The target is an Ig-like V-type domain of the rabbit polymeric immunoglobulin receptor: PSSIFGPGEVNVLEGDSVSITCYYPTTSVTRHSRKFWCREEESGRCVTLASTGYTSQEYSGRGKLTDFPDKGEFVVTVDQLTQNDSGSYKCGVGVNGRGLDFGVNVL

The starting design is a minibinder of 87 residues: NLLKLFDDEDDELDDEDKKHIEDVKKRLKKSKSKPFKKLKKKHRKEADKLVEEAKDKRSPEEMKKFKQSAFLMVLAASLKYNKELQQ

The site consists mostly of loops. Target Arg34, Thr48, Ser51 and Asn96 form a polar patch facing the binder's first helix, while target Ser28 and Val29 meet the second. The third helix lies across a largely nonpolar surface that includes target Val93, Gly94 and Leu100, with Arg98 and His32 on its flanks.

Every complex described here is a computed model, and every outcome is a prediction drawn from such models, not a measurement. Each mutant is made from the best binder so far, the incumbent, and compared with it.

## Mutant 1: positions 16 and 73

Glu16Asp with Met73Ile ranks level with the starting design, which remains the incumbent. In the first helix, Asp16 preserves the salt bridge to target Arg34 and the hydrogen bond to Ser51. In the third, the shorter, branched Ile73 still touches target Val29, Ser33, Val93 and Gly94, but lacks methionine's contacts with Thr30 and Leu100.

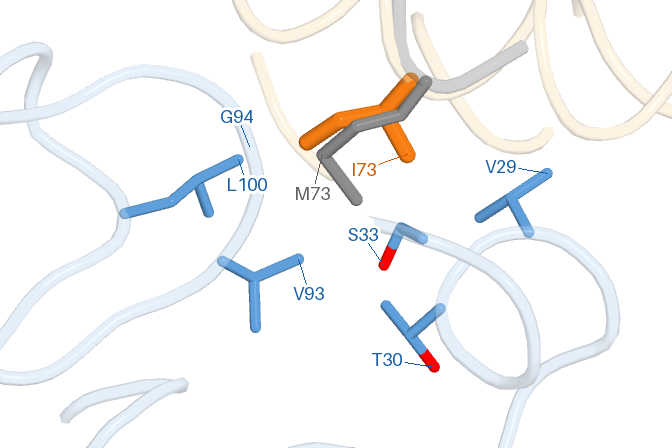
Met73Ile among target Val29, Thr30, Ser33, Val93, Gly94 and Leu100, with the old side chain gray, the new one orange and target residues blue. Each close-up shows one of several predicted models, with close polar atoms joined by dashes; the text goes by what most predictions agree on, which may be fewer bonds.

## Mutant 2: positions 57, 65 and 73

Lys57Ser, Lys65Tyr and Met73Phe make a poorer predicted binder. In the incumbent, loop residue Lys57 grazes the target's N-terminus, and Lys65 of the third helix lies against target Arg98. The mutant cannot be placed reliably, so its contacts are unknown. A rigid ring may fit badly where flexible Met73 sits, but that change is not tested alone.

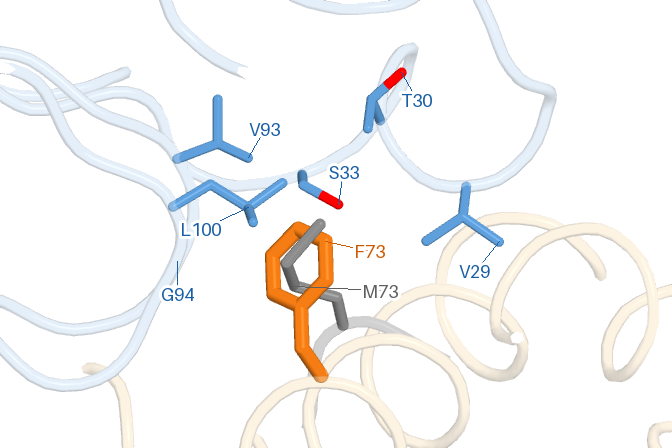
Met73Phe with target Val29, Thr30, Ser33, Val93, Gly94 and Leu100.

## Mutant 3: position 12

Glu12Phe leaves predicted affinity about the same and is not kept. The loop glutamate only brushes target Arg45 and its neighbors, whereas the ring rests against that arginine. Contacts with target Val95 and a hydrogen bond to His32 are lost elsewhere, perhaps offsetting the gain.

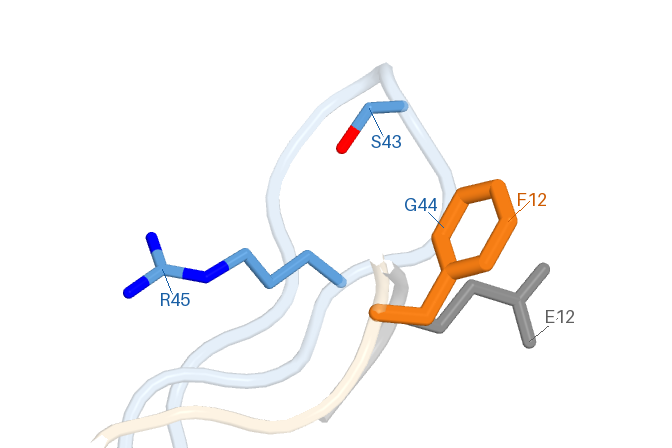
Glu12Phe beside target Ser43, Gly44 and Arg45.

## Mutant 4: positions 16, 65 and 73

With Glu16Leu, Lys65Asp and Met73Asn, predicted affinity falls sharply, and no dependable complex emerges. Leucine cannot reproduce the salt bridge from Glu16 to target Arg34, and asparagine is short and polar for the surface around target Val93 and Leu100. Either could be costly, though neither can be separated from the charge reversal at 65.

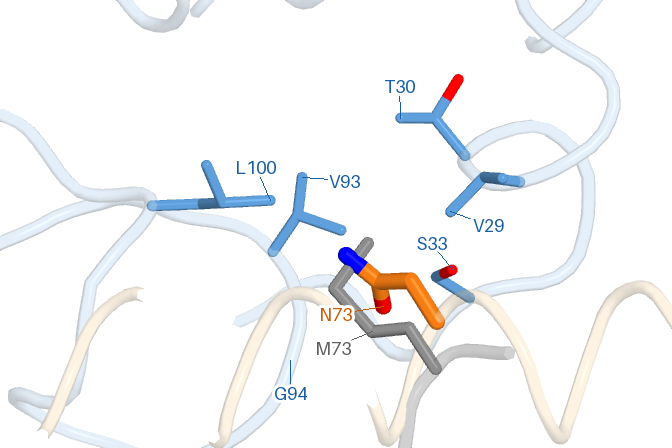
Met73Asn with target Val29, Thr30, Ser33, Val93, Gly94 and Leu100.

## Mutant 5: position 28

Leu28Tyr ranks better and becomes the incumbent. Neither side chain at this first-helix position makes a lasting contact with the target, and binder Leu50 and Tyr81 actually lose interactions. The contacts do not explain the gain; an effect on the binder's own fold is one possibility.

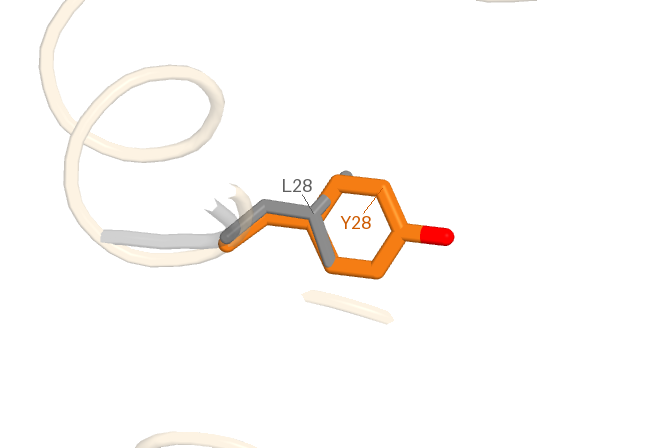
Leu28Tyr, with no target residue near enough to be drawn.

## Mutant 6: positions 6, 16 and 73

Phe6Met, Glu16His and Met73Ile together rank far worse. His16 offers target Arg34 a hydrogen bond in place of a salt bridge, loop residue 6 nearly loses touch with target Val95, and Ile73 again misses target Thr30 and Leu100. Since Ile73 is tolerated in the first mutant, suspicion falls on the lost charge, possibly compounded by the lost ring.

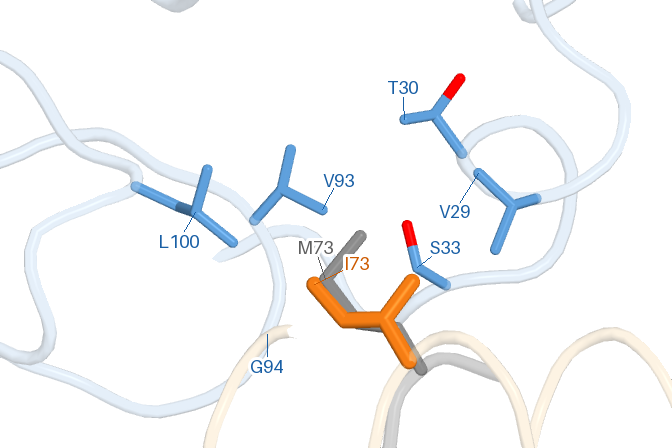
Met73Ile with target Val29, Thr30, Ser33, Val93, Gly94 and Leu100.

## Mutant 7: positions 16 and 66

Glu16Asp with Phe66Leu gives a better predicted binder, and both changes carry forward. Asp16 retains glutamate's contacts with target Arg34, Thr48, Ser51 and Tyr54. In the third helix, Leu66 covers target Gly99 and Leu100 as phenylalanine does. Elsewhere, binder Leu50 regains target Pro25, while Met73 leaves target Val29. The smaller side chains may let the helices settle differently, but neither can claim the gain alone.

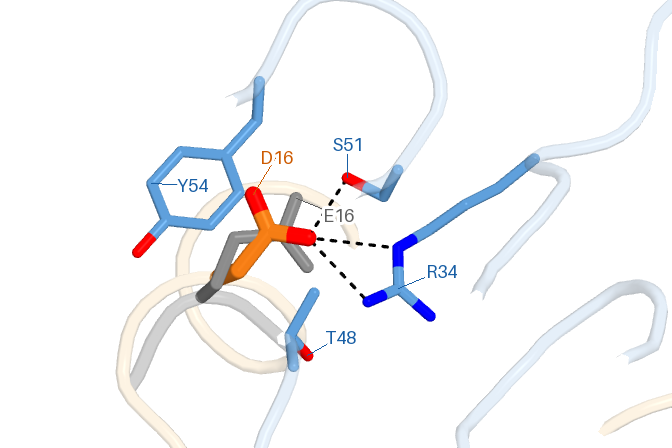
Glu16Asp amid target Arg34, Thr48, Ser51 and Tyr54.

## Mutant 8: position 12

Glu12Asp ranks worse. The loop glutamate skims target Arg45 and Arg98, whereas aspartate forms a salt bridge with Arg98. That contact does not account for the decline, and shows that an added ion pair need not improve a design.

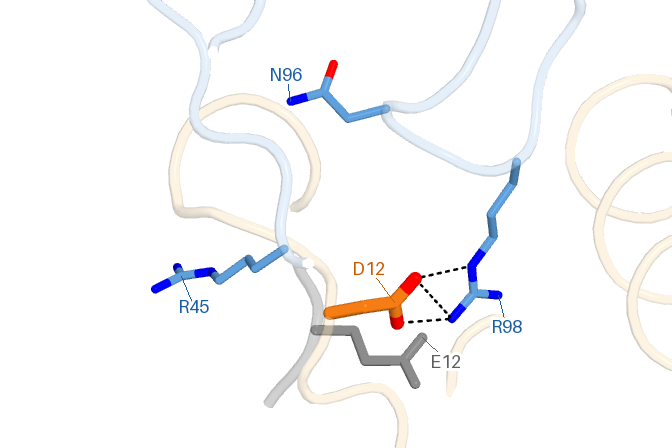
Glu12Asp near target Arg45, Asn96 and Arg98.

## Mutant 9: position 54

Predicted affinity falls with Ala54Leu. This loop alanine lies at the fringe of target Gly99 and Leu100, and leucine adds only a glancing touch on target Ser3. Binder Leu66 gains a backbone hydrogen bond to target Arg98, while Ser69 loses its packing against target Val95. The added bulk may shift the third helix without filling useful space.

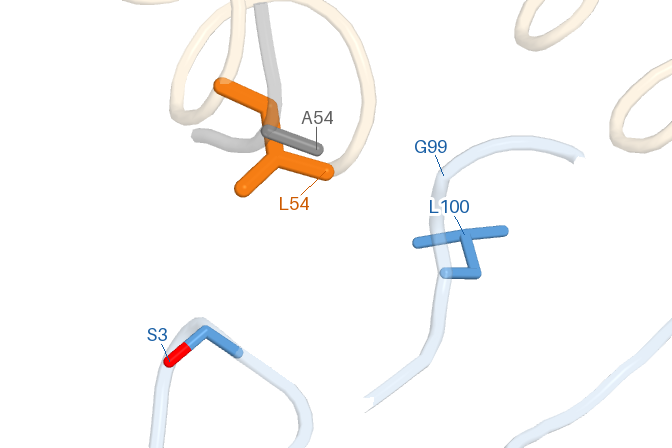
Ala54Leu near target Ser3, Gly99 and Leu100.

## Mutant 10: positions 43, 46 and 77

His43Ile, Glu46Thr and Ala77Asn yield a poorer predicted binder. In the incumbent's second helix, His43 and Glu46 both hydrogen-bond to target Ser28, and Glu46 also engages the backbone of Ser28 and Val29. Ile43 and Thr46 make none of these bonds, while Asn77 keeps alanine's contact with target Val29. The dismantled polar network is the likeliest cause.

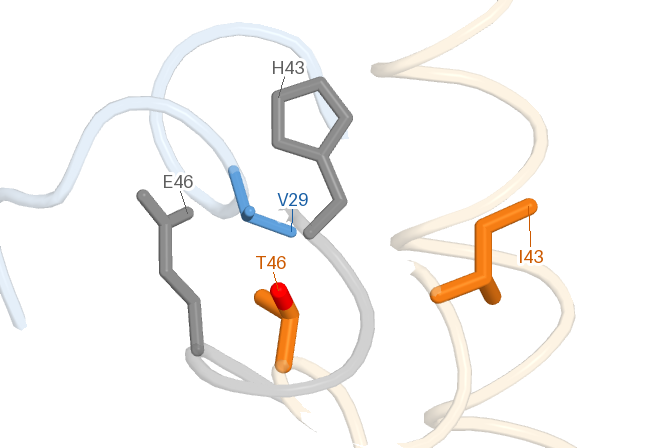
Glu46Thr and His43Ile near target Val29, with the old binder laid onto the new pose.

## Mutant 11: positions 12, 17 and 66

The combination of Glu12Asp, Asp17Tyr and Leu66Tyr ranks far worse, and its position on the target is uncertain. The incumbent's Asp17, in the first helix, pairs with target Arg34 and hydrogen-bonds to Asn96, a role that bulky, neutral tyrosine is unlikely to fill. However, Asp12 is already unfavorable alone, and Tyr66 may disturb the packing against target Gly99 and Leu100.

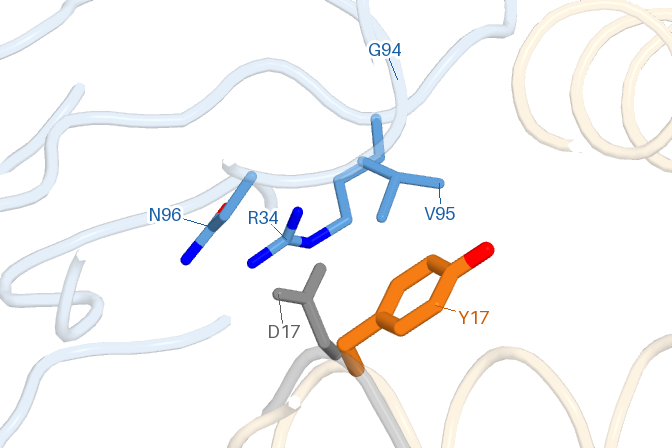
Asp17Tyr with target Arg34, Gly94, Val95 and Asn96.

## Mutant 12: positions 42, 69 and 73

Predicted affinity falls when Lys42His, Ser69Asn and Met73Gln are combined. In the second helix, positions 42 and 43 both lose their hydrogen bonds to target Ser28. Gln73 keeps only target Gly94, giving up Ser33, Val93 and Leu100. Nearby, Asn69 adds contacts with target Leu100 and the Arg98 backbone, apparently too little to compensate.

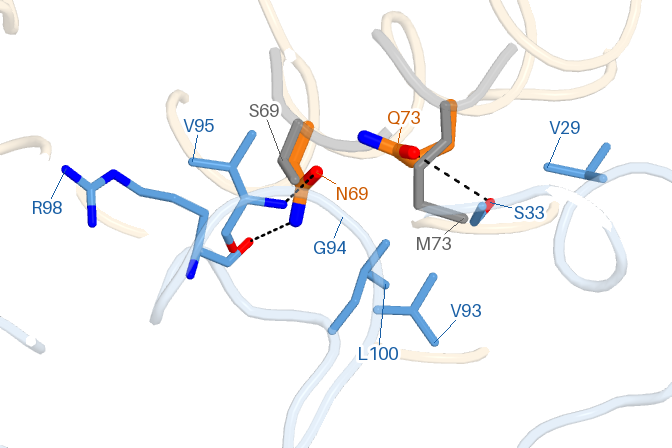
Met73Gln and Ser69Asn with target Val29, Ser33, Val93, Gly94, Val95, Arg98 and Leu100.

## Mutant 13: positions 9 and 17

Glu9Asp with Asp17His makes a much poorer predicted binder. Loop position 9, previously free of the target, gains a salt bridge to its Arg98. His17 hydrogen-bonds to target Arg34 and Asn96, but the salt bridge to Arg34 is gone. This suggests that position 17 needs negative charge as well as hydrogen bonding.

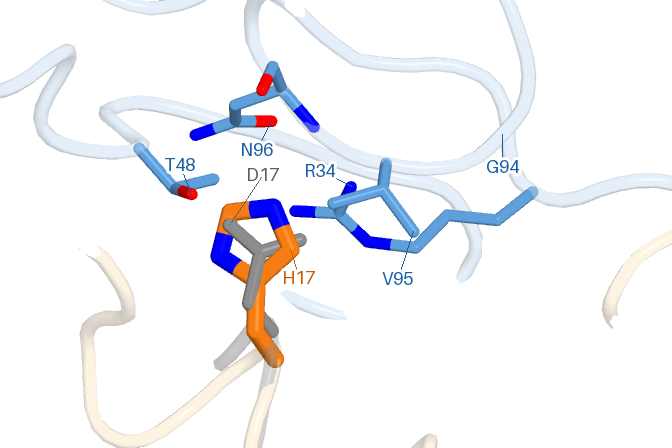
Asp17His with target Arg34, Thr48, Gly94, Val95 and Asn96.

## Mutant 14: positions 16, 58 and 66

Asp16Glu, Arg58Lys and Leu66Phe rank worse together. The changes at 16 and 66 undo the seventh mutant: their own contacts persist, but binder Leu50 again parts from target Pro25. Lys58 also lacks the loop arginine's hydrogen bond to the backbone of target Gly99, although the reversals alone could explain the result.

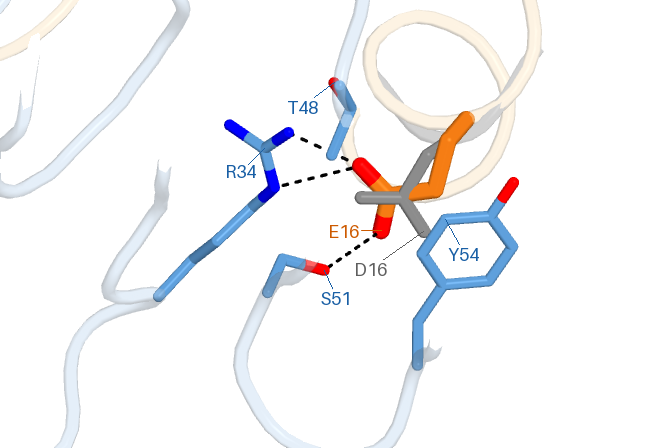
Asp16Glu amid target Arg34, Thr48, Ser51 and Tyr54.

## Mutant 15: positions 42 and 54

With Lys42His and Ala54Ser, predicted affinity falls. This time His42 keeps the hydrogen bond to target Ser28, while Ser54 trades faint contact with target Gly99 and Leu100 for equally faint contact with Ser3. Binder Glu46 loses its bond to the backbone of target Val29, which may matter, but the contacts offer no firm explanation.

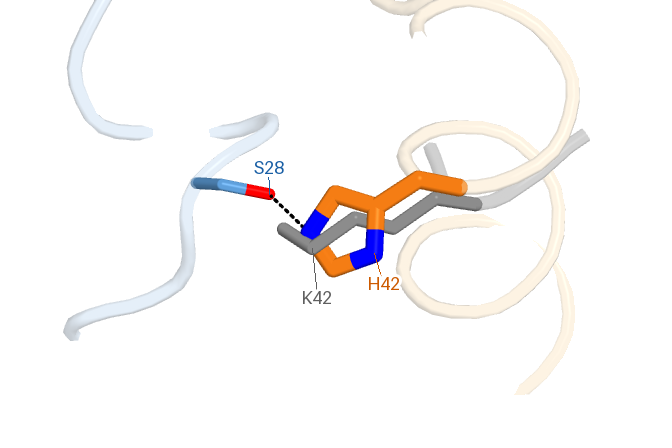
Lys42His beside target Ser28.

## Mutant 16: positions 9 and 65

Glu9Asp with Lys65Asp ranks about even with the incumbent, which stays. Position 9 has no stable target contact before or after, and Asp65 lies against target Arg98 just as lysine does. Reversing a charge beside an arginine looks attractive, yet no salt bridge forms.

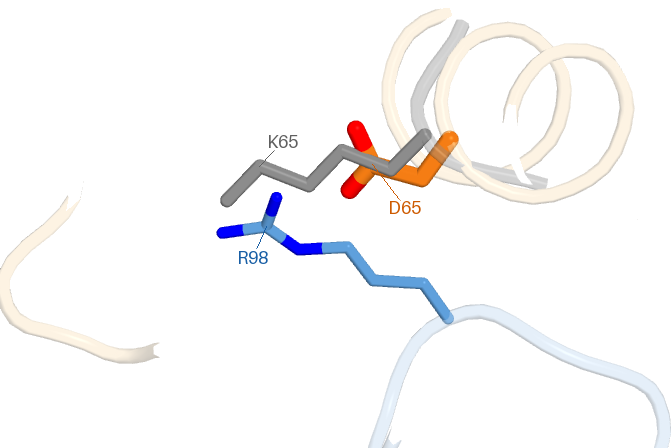
Lys65Asp beside target Arg98.

## Mutant 17: position 80

Predicted affinity holds steady with Lys80Ala, and the incumbent stands. Alanine, late in the third helix, touches target His32 as lysine does, so the long charged side chain appears dispensable.

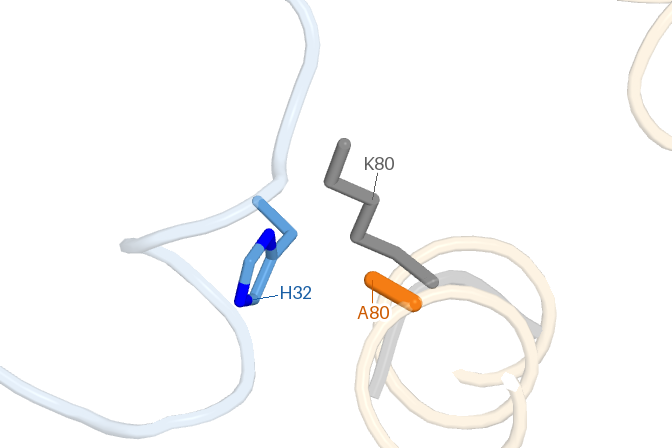
Lys80Ala beside target His32.

## Mutant 18: positions 12, 80 and 82

With Glu12Asp, Lys80Ala and Asn82Leu, predicted affinity rises, and this mutant becomes the incumbent. Asp12 again forms a salt bridge with target Arg98, Ala80 keeps target His32, and neither residue at 82 engages the target steadily. Since Asp12 alone is unfavorable and Ala80 neutral, the gain seems to come from Leu82 or from the combination. Leucine suits a helix better than asparagine does and may stabilize the third one.

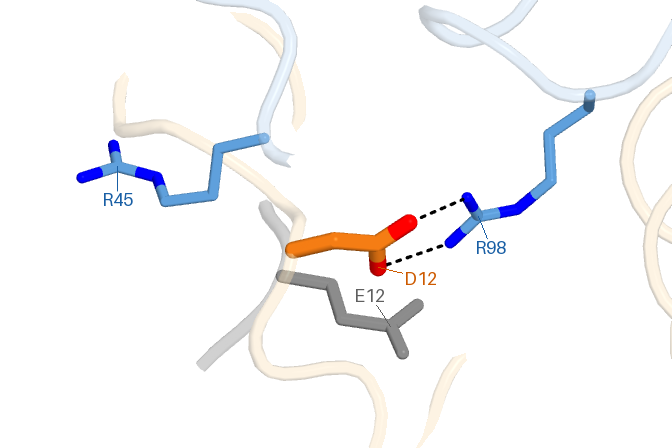
Glu12Asp near target Arg45 and Arg98.

## Mutant 19: position 10

Asp10Glu ranks about the same and is not adopted. The loop aspartate forms a salt bridge with target Arg98, whereas glutamate finds no regular partner on the target. That bridge appears to add little, perhaps because binder Asp12 also pairs with the arginine.

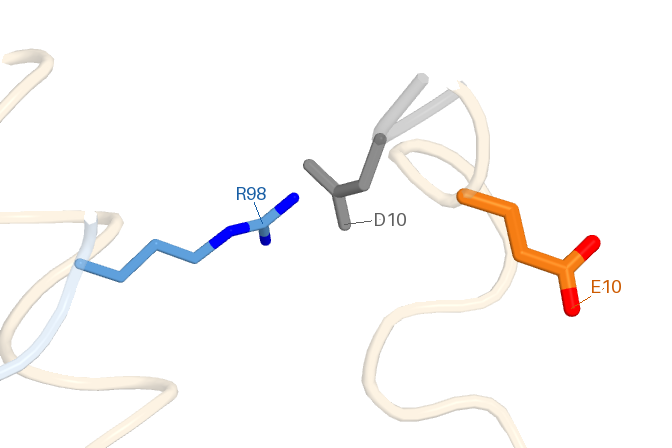
Asp10Glu near target Arg98.

## What the target wants

The best design is the eighteenth mutant: NLLKLFDDEDDDLDDDDKKHIEDVKKRYKKSKSKPFKKLKKKHRKEADKLVEEAKDKRSPEEMKKLKQSAFLMVLAASLAYLKELQQ

It carries Glu12Asp, Glu16Asp, Leu28Tyr, Phe66Leu, Lys80Ala and Asn82Leu, ranks far better than the start, and has a confidently modeled interface.

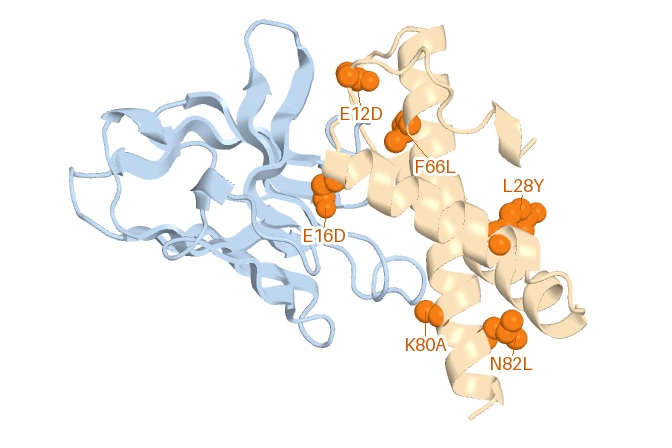
The final complex, with the target pale blue, the binder pale orange and side chains that differ from the start as orange spheres.

The predictions favor carboxylates at binder positions 16 and 17, both aspartate in the best design, facing target Arg34. Every mutant that removes either charge ranks far worse, although each carries other changes too. In the second helix, they favor keeping Lys42, His43 and Glu46 as hydrogen-bonding partners for the target loop at Ser28 and Val29.

The favored third helix presents Leu66 to target Gly99 and Leu100, and flexible, nonpolar Met73 to the surface around target Val93. Isoleucine can be tolerated at 73, while phenylalanine, asparagine and glutamine occur only in poorer predicted binders. Binder position 54 is best left as alanine, and 80 needs no more than that. Tyr28, and possibly Leu82, help without steady target contact.

Extra salt bridges to target Arg98 bring no dependable predicted gain, and the models argue against trading the Arg34 pairing or the central nonpolar packing for them.